Designing a minibinder for an Lrp/AsnC family regulator

The target is an Lrp/AsnC family transcriptional regulator from Sphingosinithalassobacter.

Target sequence: MRSTSASFRSSERLDSFDLQLLELLQQDALMTAERLADHVALSASAITRRVRRLRESGVIRADVAVLACDFTDARLNALVLVQVREHAEERGLGALRERLSATPEVQTLLDISGQYDLALLISARDMNDFNALTDRLLQQDPAVQRYETRFAKRTHKQSLFVPLGTGQD

Starting binder: MTDMEIIRKILEIAEKRGYDAGISTGPTKIFVVQVIGISEKNLKKIEKEARKLFPKMFEQFPIVFVNTEEEARRYLN

Here is the predicted structure of the unmutated complex.
């Protein structure tokens, strides 16, 4: 059983067919069961039942549109490194993570090692918006000791794809 | 022209001359353009060109040009 960020029932097991379907659907979630049957050695009806289960169980967490990079490139994209004052969850770090996780402009939130404790990827409309966001999210939070921002010069790749080792479908 | 497009064009002034350049900010709200490996004299030329091309951005935001990591850190915190 593989652990995911979605609500995933630990009693469910994924077989090689499930993994093949998941790799294909990560590339094109609109593939029909008939089209998937061209690549996976299952009937279309078996595929339909499996894909439904994968969605209902939360293995497929969401089906969302991915916009053209022109939309991404029009925004200021920033890598923000944050150092916190205290690492105990109850001393403010937990609340900070929760607020950051709930913020749409924060596209990535990672715990990291070293000098900084968190890494964020923030998408802002412009420089005023970025300043307002970081004031609200970071500067006003007493859990934040310091932060540093590096603006992306260009985005060459931004992918959610997870290879599953199926080999070649 | 978006802020990101203006920023990209500012960095290109340095990059077309063979320098690596980037932009950062921090709690001071000062935006720091760092150009790697450039002399102070040539850095001033790049800054002068950028200010001429995009005067409104420099009126709206405090932006400094630096050529060392140490100087950049001074403006960021």
């Amino acid at each position: 059983m593989r652990s995911t960020s979605a609500s995933f029932r630990s009693s469910e097991r994924l077989d090689s067919f499930d993994l093949q379907l998941l790799e294909l659907l990560q590339q094109d979630a609109l593939m029909t069961a008939e089209r998937l049957a061209d690549h996976v050695a299952l009937s279309a009806s078996a595929i339909t039942r499996r894909v439904r289960r994968l969605r209902e169980s939360g293995v497929i967490r969401a089906d969302v549109a991915v916009l053209a990079c022109d939309f991404t490139d029009a925004r200021l994209n920033a890598l923000v490194l944050v150092q916190v004052r205290e690492h105990a969850e109850e001393r403010g770090l937990g609340a900070l993570r929760e607020r950051l996780s709930a913020t749409p402009e924060v596209q990535t939130l990672l715990d990291i090692s070293g000098q900084y404790d968190l890494a964020l990827l923030i998408s802002a409309r412009d420089m005023n918006d970025f300043n307002a966001l970081t004031d609200r999210l970071l500067q006003q939070d007493p859990a934040v000791q310091r932060y540093e921002t590096r603006f992306a010069k260009r985005t060459h790749k931004q992918s959610l794809f997870v290879p599953l080792g199926t080999g070649q479908d | 022209m978006t802020d990101m497009e203006i920023i990209r064009k500012i960095l290109e002034i340095a990059e077309k001359r063979g320098y690596d350049a980037g932009i950062s900010t921090g709690p001071t709200k000062i935006f720091v353009v760092q150009v790697i490996g450039i002399s102070e004299k040539n850095l001033k030329k790049i800054e002068k060109e950028a200010r001429k091309l995009f005067p409104k951005m420099f009126e709206q935001f405090p932006i400094v040009f630096v050529n060392t990591e140490e100087e950049a850190r001074r403006y960021l915190n």

Every structure and binding outcome here is a computer prediction, not a measurement.

1. Problem: Is Met4Phe likely to make the binder stickier toward the target? Solution: No, predicted binding is about the same. Met4, in the binder's first helix, rests against the target's Arg75, Leu76 and Lys153. Phenylalanine gives up Arg75 but keeps the others, so the ring seems to fit without adding anything. The starting design remains the baseline, the best design so far.

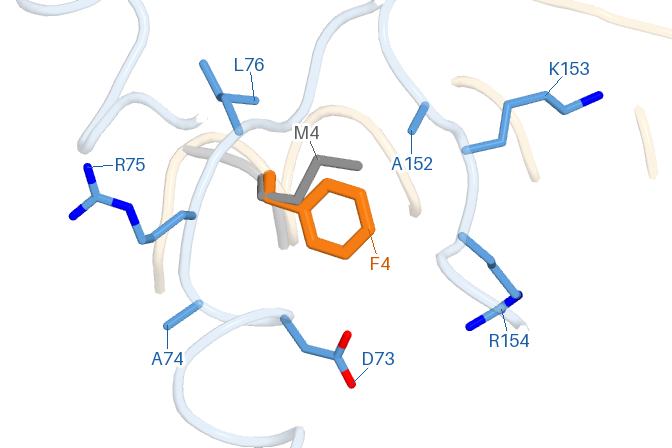
Met4Phe near the target's Arg75, Leu76 and Lys153, with the old side chain gray, the new one orange and target residues blue. These views use one predicted model apiece and draw its polar contacts as dashes; the text follows the consensus of the predictions, so the two can differ.

2. Problem: Does Ala21Phe strengthen the binder's hold? Solution: No, predicted binding gets weaker. Position 21, in the first strand, keeps its backbone hydrogen bond to the target's Lys153, and the new ring leans on that lysine. However, the binder's Leu11 stops touching Lys153 and its Glu15 loses a salt bridge to it. The ring probably displaces more useful partners.

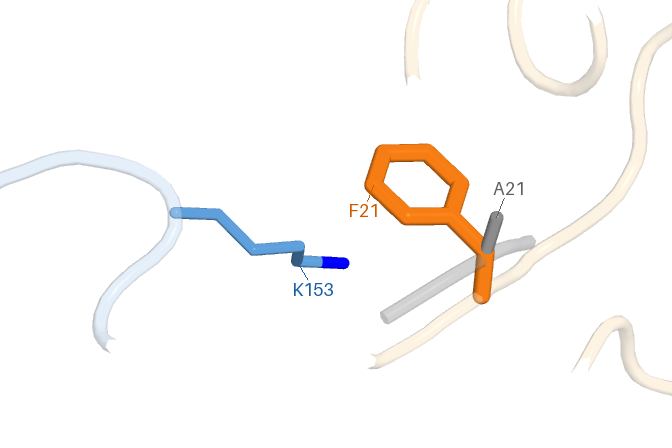
Ala21Phe beside the target's Lys153.

3. Problem: What would you expect from Thr25Tyr? Solution: Expect much weaker binding. Thr25, also in the first strand, pairs its backbone with the target's Thr149 and nestles against Phe130, Thr149 and Phe151. Tyrosine keeps these contacts, reaches Met127 and hydrogen-bonds to Asn131. Meanwhile, the binder's Asp3 loses its packing against the target's Asp126, and Met4 loses Arg75 and Lys153. The bulky ring may shift how the first helix sits.

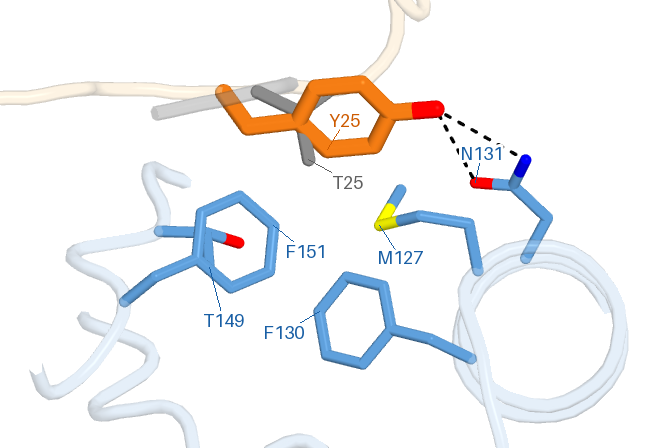
Thr25Tyr among the target's Met127, Phe130, Asn131, Thr149 and Phe151.

4. Problem: Would Met4Gln with Ile23Met strengthen the binder's grip? Solution: Yes, the model predicts stronger binding. Gln4 stays against the target's Leu76 and trades methionine's other packing for hydrogen bonds to the backbone of Ala152 and Lys153. Met23, in the first strand, pairs with and lies against the target's Phe151 just as isoleucine does. An amide suits exposed backbone, which could explain the gain, but neither change is tested alone. This variant becomes the baseline.

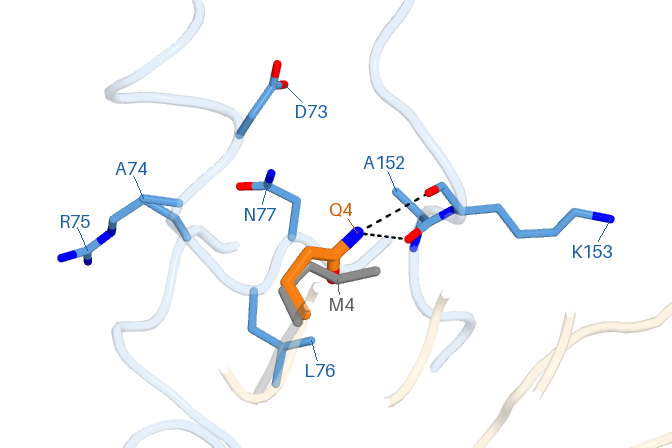
Met4Gln near the target's Arg75, Leu76, Ala152 and Lys153.

5. Problem: Could Gly26Glu with Phe31Tyr cost the binder some grip? Solution: Yes, the predicted grip loosens sharply. The loop residue Gly26 only grazes the target's Tyr147, whereas glutamate presses against Glu148, bringing negative charges together. In the second strand, Tyr31 keeps phenylalanine's contacts with the target's Met127 and Phe151 but swaps packing on Asn131 for a hydrogen bond. Charge repulsion, lost glycine flexibility or the added hydroxyl could each contribute.

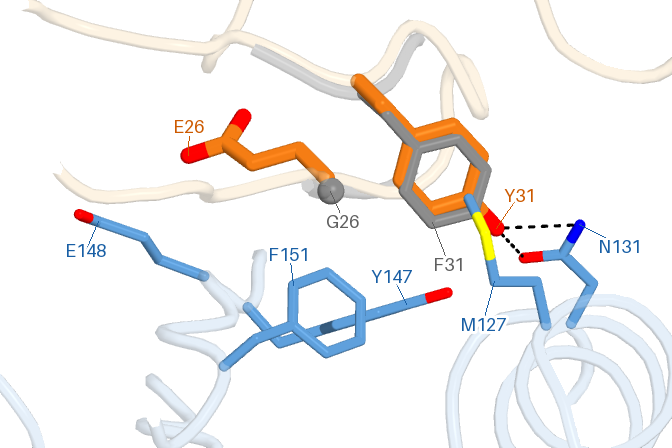
Gly26Glu and Phe31Tyr with the target's Met127, Asn131, Glu148 and Phe151.

6. Problem: Are Pro27Ser and Lys29Leu likely to make the binder stickier? Solution: No, it is likely less sticky. In the loop after the first strand, Pro27 rests on the target's Tyr147, while Ser27 instead makes a backbone hydrogen bond to Gln139. Lys29 touches the target's Asn131, forms a salt bridge with Asp135 and hydrogen-bonds to Tyr147, but leucine only skims the surface. This polar patch may favor lysine, though losing the rigid proline could matter too.

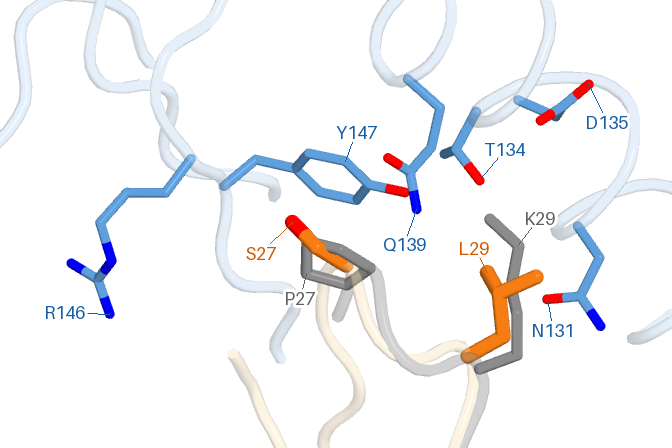
Pro27Ser and Lys29Leu near the target's Asn131, Asp135, Gln139 and Tyr147.

7. Problem: Does Thr25Gln strengthen the binder's hold? Solution: Yes, computed binding is stronger. Glutamine keeps the backbone pairing with the target's Thr149 and the contact with Phe151. It gives up threonine's packing on Phe130 and Thr149 but hydrogen-bonds to Asn131. Tyrosine makes that bond too and fares far worse, so the advantage probably lies in reaching Asn131 with a slim, flexible side chain. Gln25 joins the baseline.

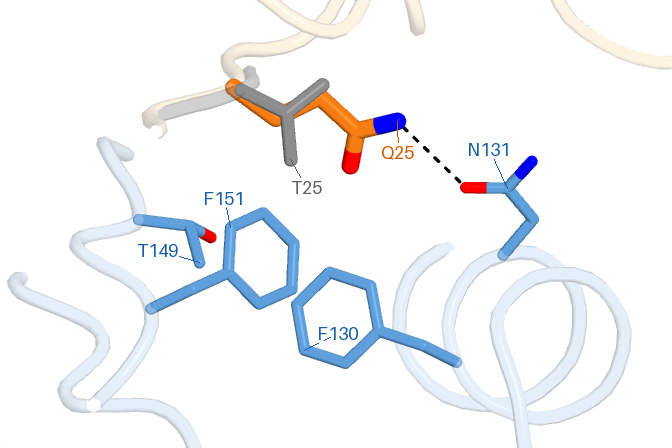
Thr25Gln among the target's Phe130, Asn131, Thr149 and Phe151.

8. Problem: What would you expect from Gln25Ala? Solution: Expect weaker binding. Alanine still pairs with the target's Thr149 and touches Phe151, but cannot hydrogen-bond to Asn131. With the other contacts intact, this supports the idea that glutamine's amide is useful.

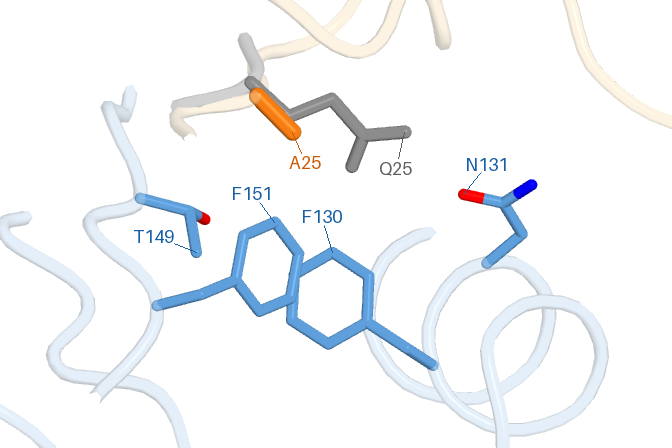
Gln25Ala near the target's Asn131, Thr149 and Phe151.

9. Problem: Would Phe31Thr strengthen the binder's grip? Solution: No, the modelled grip weakens. Phe31 lies against the target's Met127, Asn131 and Phe151, while the shorter threonine hardly reaches Met127 or Phe151. The binder's Asp3, Ile7 and Met57 also stop packing against Met127, suggesting that the ring holds a whole cluster together.

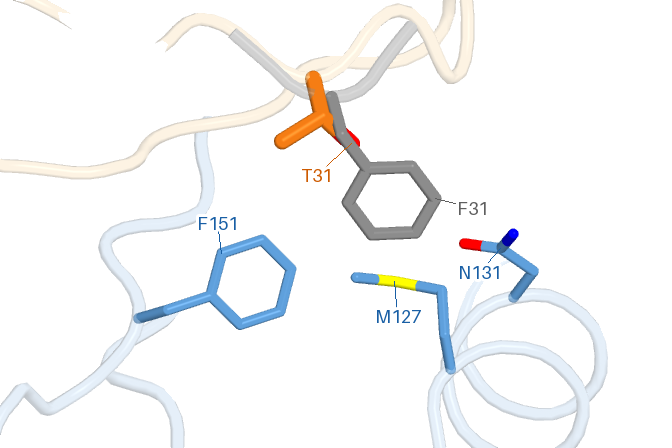
Phe31Thr facing the target's Met127, Asn131 and Phe151.

10. Problem: Could Phe31Gln with Leu76Ile cost the binder some grip? Solution: Yes, it is predicted to loosen. Gln31 keeps only the target's Met127, and the binder's Asp3 and Ile7 again lose their packing there. In the binder's last helix, Ile76 touches the target's Glu148 as leucine does. The resemblance to Phe31Thr points toward the missing ring, although this variant cannot separate the changes.

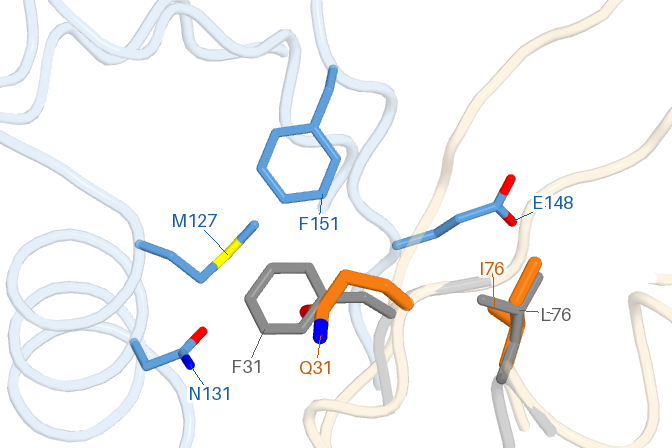
Phe31Gln and Leu76Ile with the target's Met127, Asn131, Glu148 and Phe151.

11. Problem: Is Asp20Glu likely to make the binder stickier? Solution: No, binding is likely about unchanged. Asp20, in the loop before the first strand, forms a salt bridge with the target's Lys153, which the longer glutamate only brushes. That bridge may be worth little, perhaps because the binder's Glu15 also pairs with the lysine. Asp20 stays.

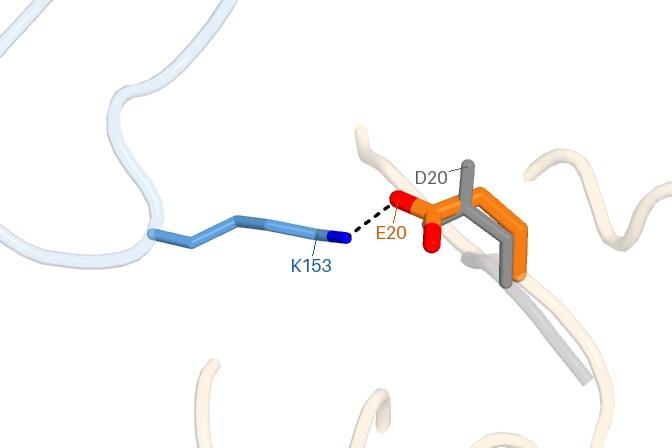
Asp20Glu beside the target's Lys153.

12. Problem: Do Phe61Leu and Leu76Gly strengthen the binder's hold? Solution: No, predicted binding gets weaker. The loop residue Phe61 covers the target's Met127 and Asn128, while leucine reaches only Met127. Glycine at binder position 76 loses the contact with the target's Glu148 and may also destabilize its helix. The binder's Met23 now touches Met127, apparently without making up the loss.

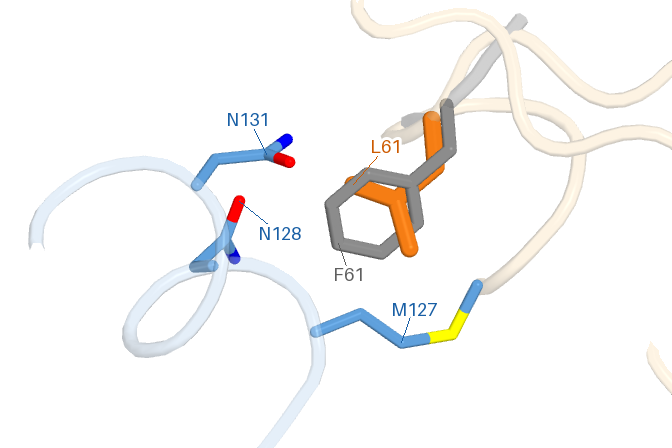
Phe61Leu near the target's Met127, Asn128 and Asn131.

13. Problem: What would you expect from Arg73Gln? Solution: Expect roughly unchanged binding. Arg73, in the binder's last helix, has no lasting contact with the target, and glutamine just grazes Arg146 and Glu148. The binder's Glu69 comes near the like-charged Glu148, with no clear penalty. Position 73 seems peripheral, and the baseline stands.

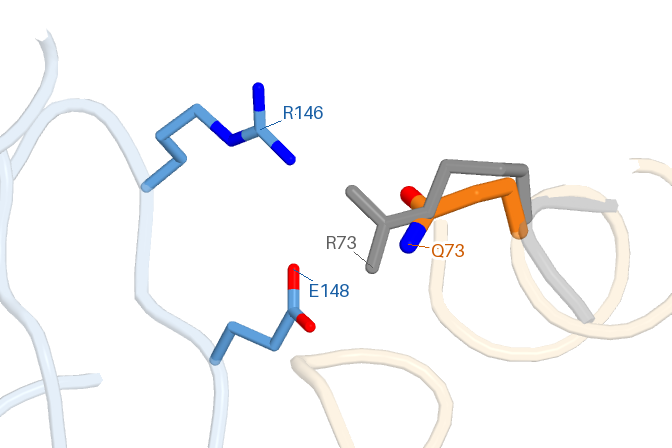
Arg73Gln near the target's Arg146 and Glu148.

14. Problem: Would Lys29Gln with Phe61Trp strengthen the binder's grip? Solution: No, the computed grip weakens. In this baseline, Lys29 forms a salt bridge with the target's Asp135 and hydrogen-bonds to Thr134 and Tyr147. Glutamine exchanges these for packing against Asn131 and a hydrogen bond to its backbone. Trp61 touches the target's Met127 and Asn128 as phenylalanine does. The lost lysine is a plausible cause, but the larger ring could share responsibility.

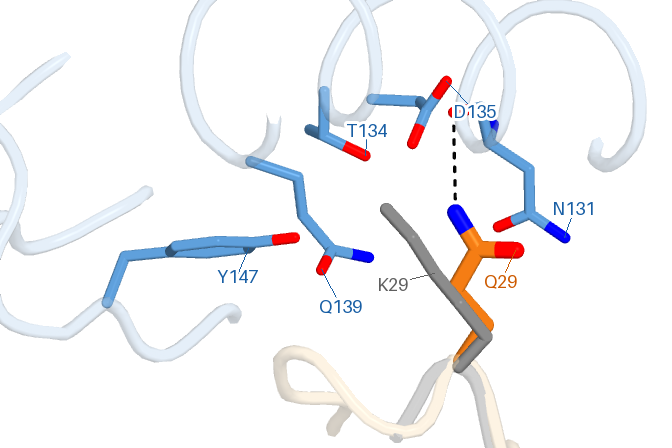
Lys29Gln near the target's Asn131, Thr134, Asp135 and Tyr147.

15. Problem: Could Glu12Asp cost the binder some grip? Solution: No, the predicted grip stays about as before. Glu12, in the first helix, forms a salt bridge with the target's Arg154, which the shorter aspartate scarcely reaches. Salt bridges exposed to water often contribute little, and that may apply here. Glu12 stays.

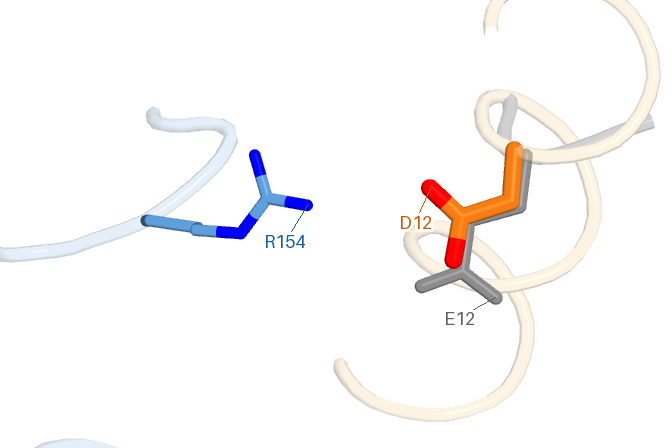
Glu12Asp beside the target's Arg154.

16. Problem: Are Phe31Tyr and Ile63Pro likely to make the binder stickier? Solution: No, it is likely far less sticky. Tyr31 again keeps the target's Met127 and Phe151 and replaces packing on Asn131 with a hydrogen bond. Ile63, in the third strand, only grazes Met127, and proline loses even that. Such small contact changes hardly explain the drop. Proline lacks a backbone NH and may disrupt the binder's sheet, but tyrosine is also suspect, since both variants carrying it fall sharply.

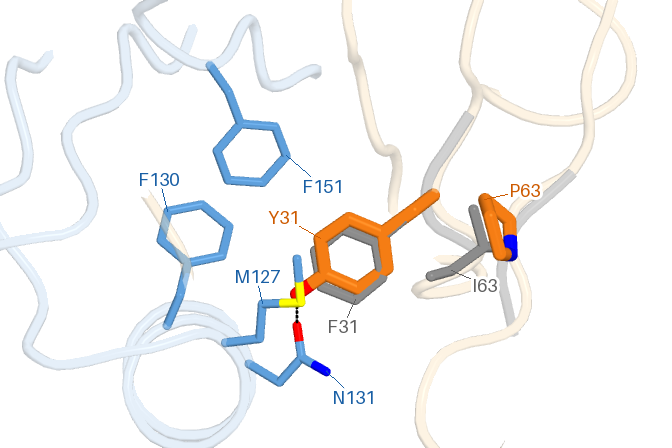
Phe31Tyr and Ile63Pro with the target's Met127, Phe130, Asn131 and Phe151.

The best design is variant 7, carrying Met4Gln, Ile23Met and Thr25Gln. Its interface is modelled with confidence, and its predicted binding is far better than the starting design's.

Final binder: MTDQEIIRKILEIAEKRGYDAGMSQGPTKIFVVQVIGISEKNLKKIEKEARKLFPKMFEQFPIVFVNTEEEARRYLN

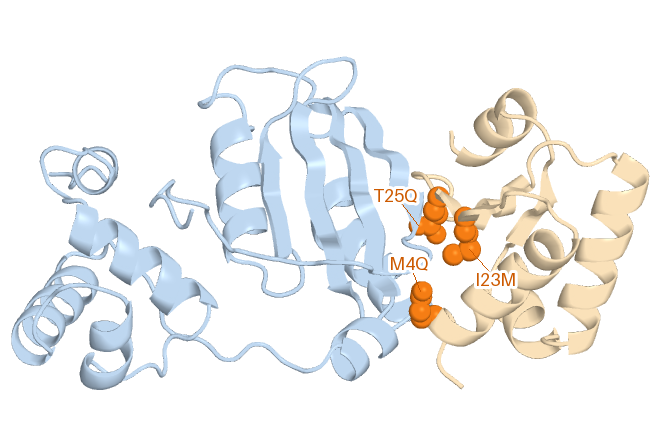
The final complex, with the target pale blue, the binder pale orange and side chains that differ from the start as orange spheres.

The predictions favor a binder whose first strand pairs with the target's Thr149 and Phe151 through positions 23 and 25. Beside that pairing, they favor a nonpolar cluster around the target's Met127, with phenylalanine at binder position 31 supported by Ile7, Met57 and Phe61. Position 25 does best with a slender polar side chain, glutamine, that reaches the target's Asn131, and position 21 does better with a small one. Gln4 with Met23 is favored as a pair. Lys29, facing the target's Asp135, looks worth keeping, though it is only ever changed alongside another residue. The conservative acid swaps at binder positions 12 and 20, and glutamine at 73, make little predicted difference.

The predictions argue against bulky rings at binder positions 21 and 25, alanine at 25 and a small polar residue at 31. On the less certain evidence of paired changes, they also discourage glutamate at 26 beside the target's Glu148, tyrosine or glutamine at 31, proline at 63, and trimming the binder's Phe61 and Leu76 together.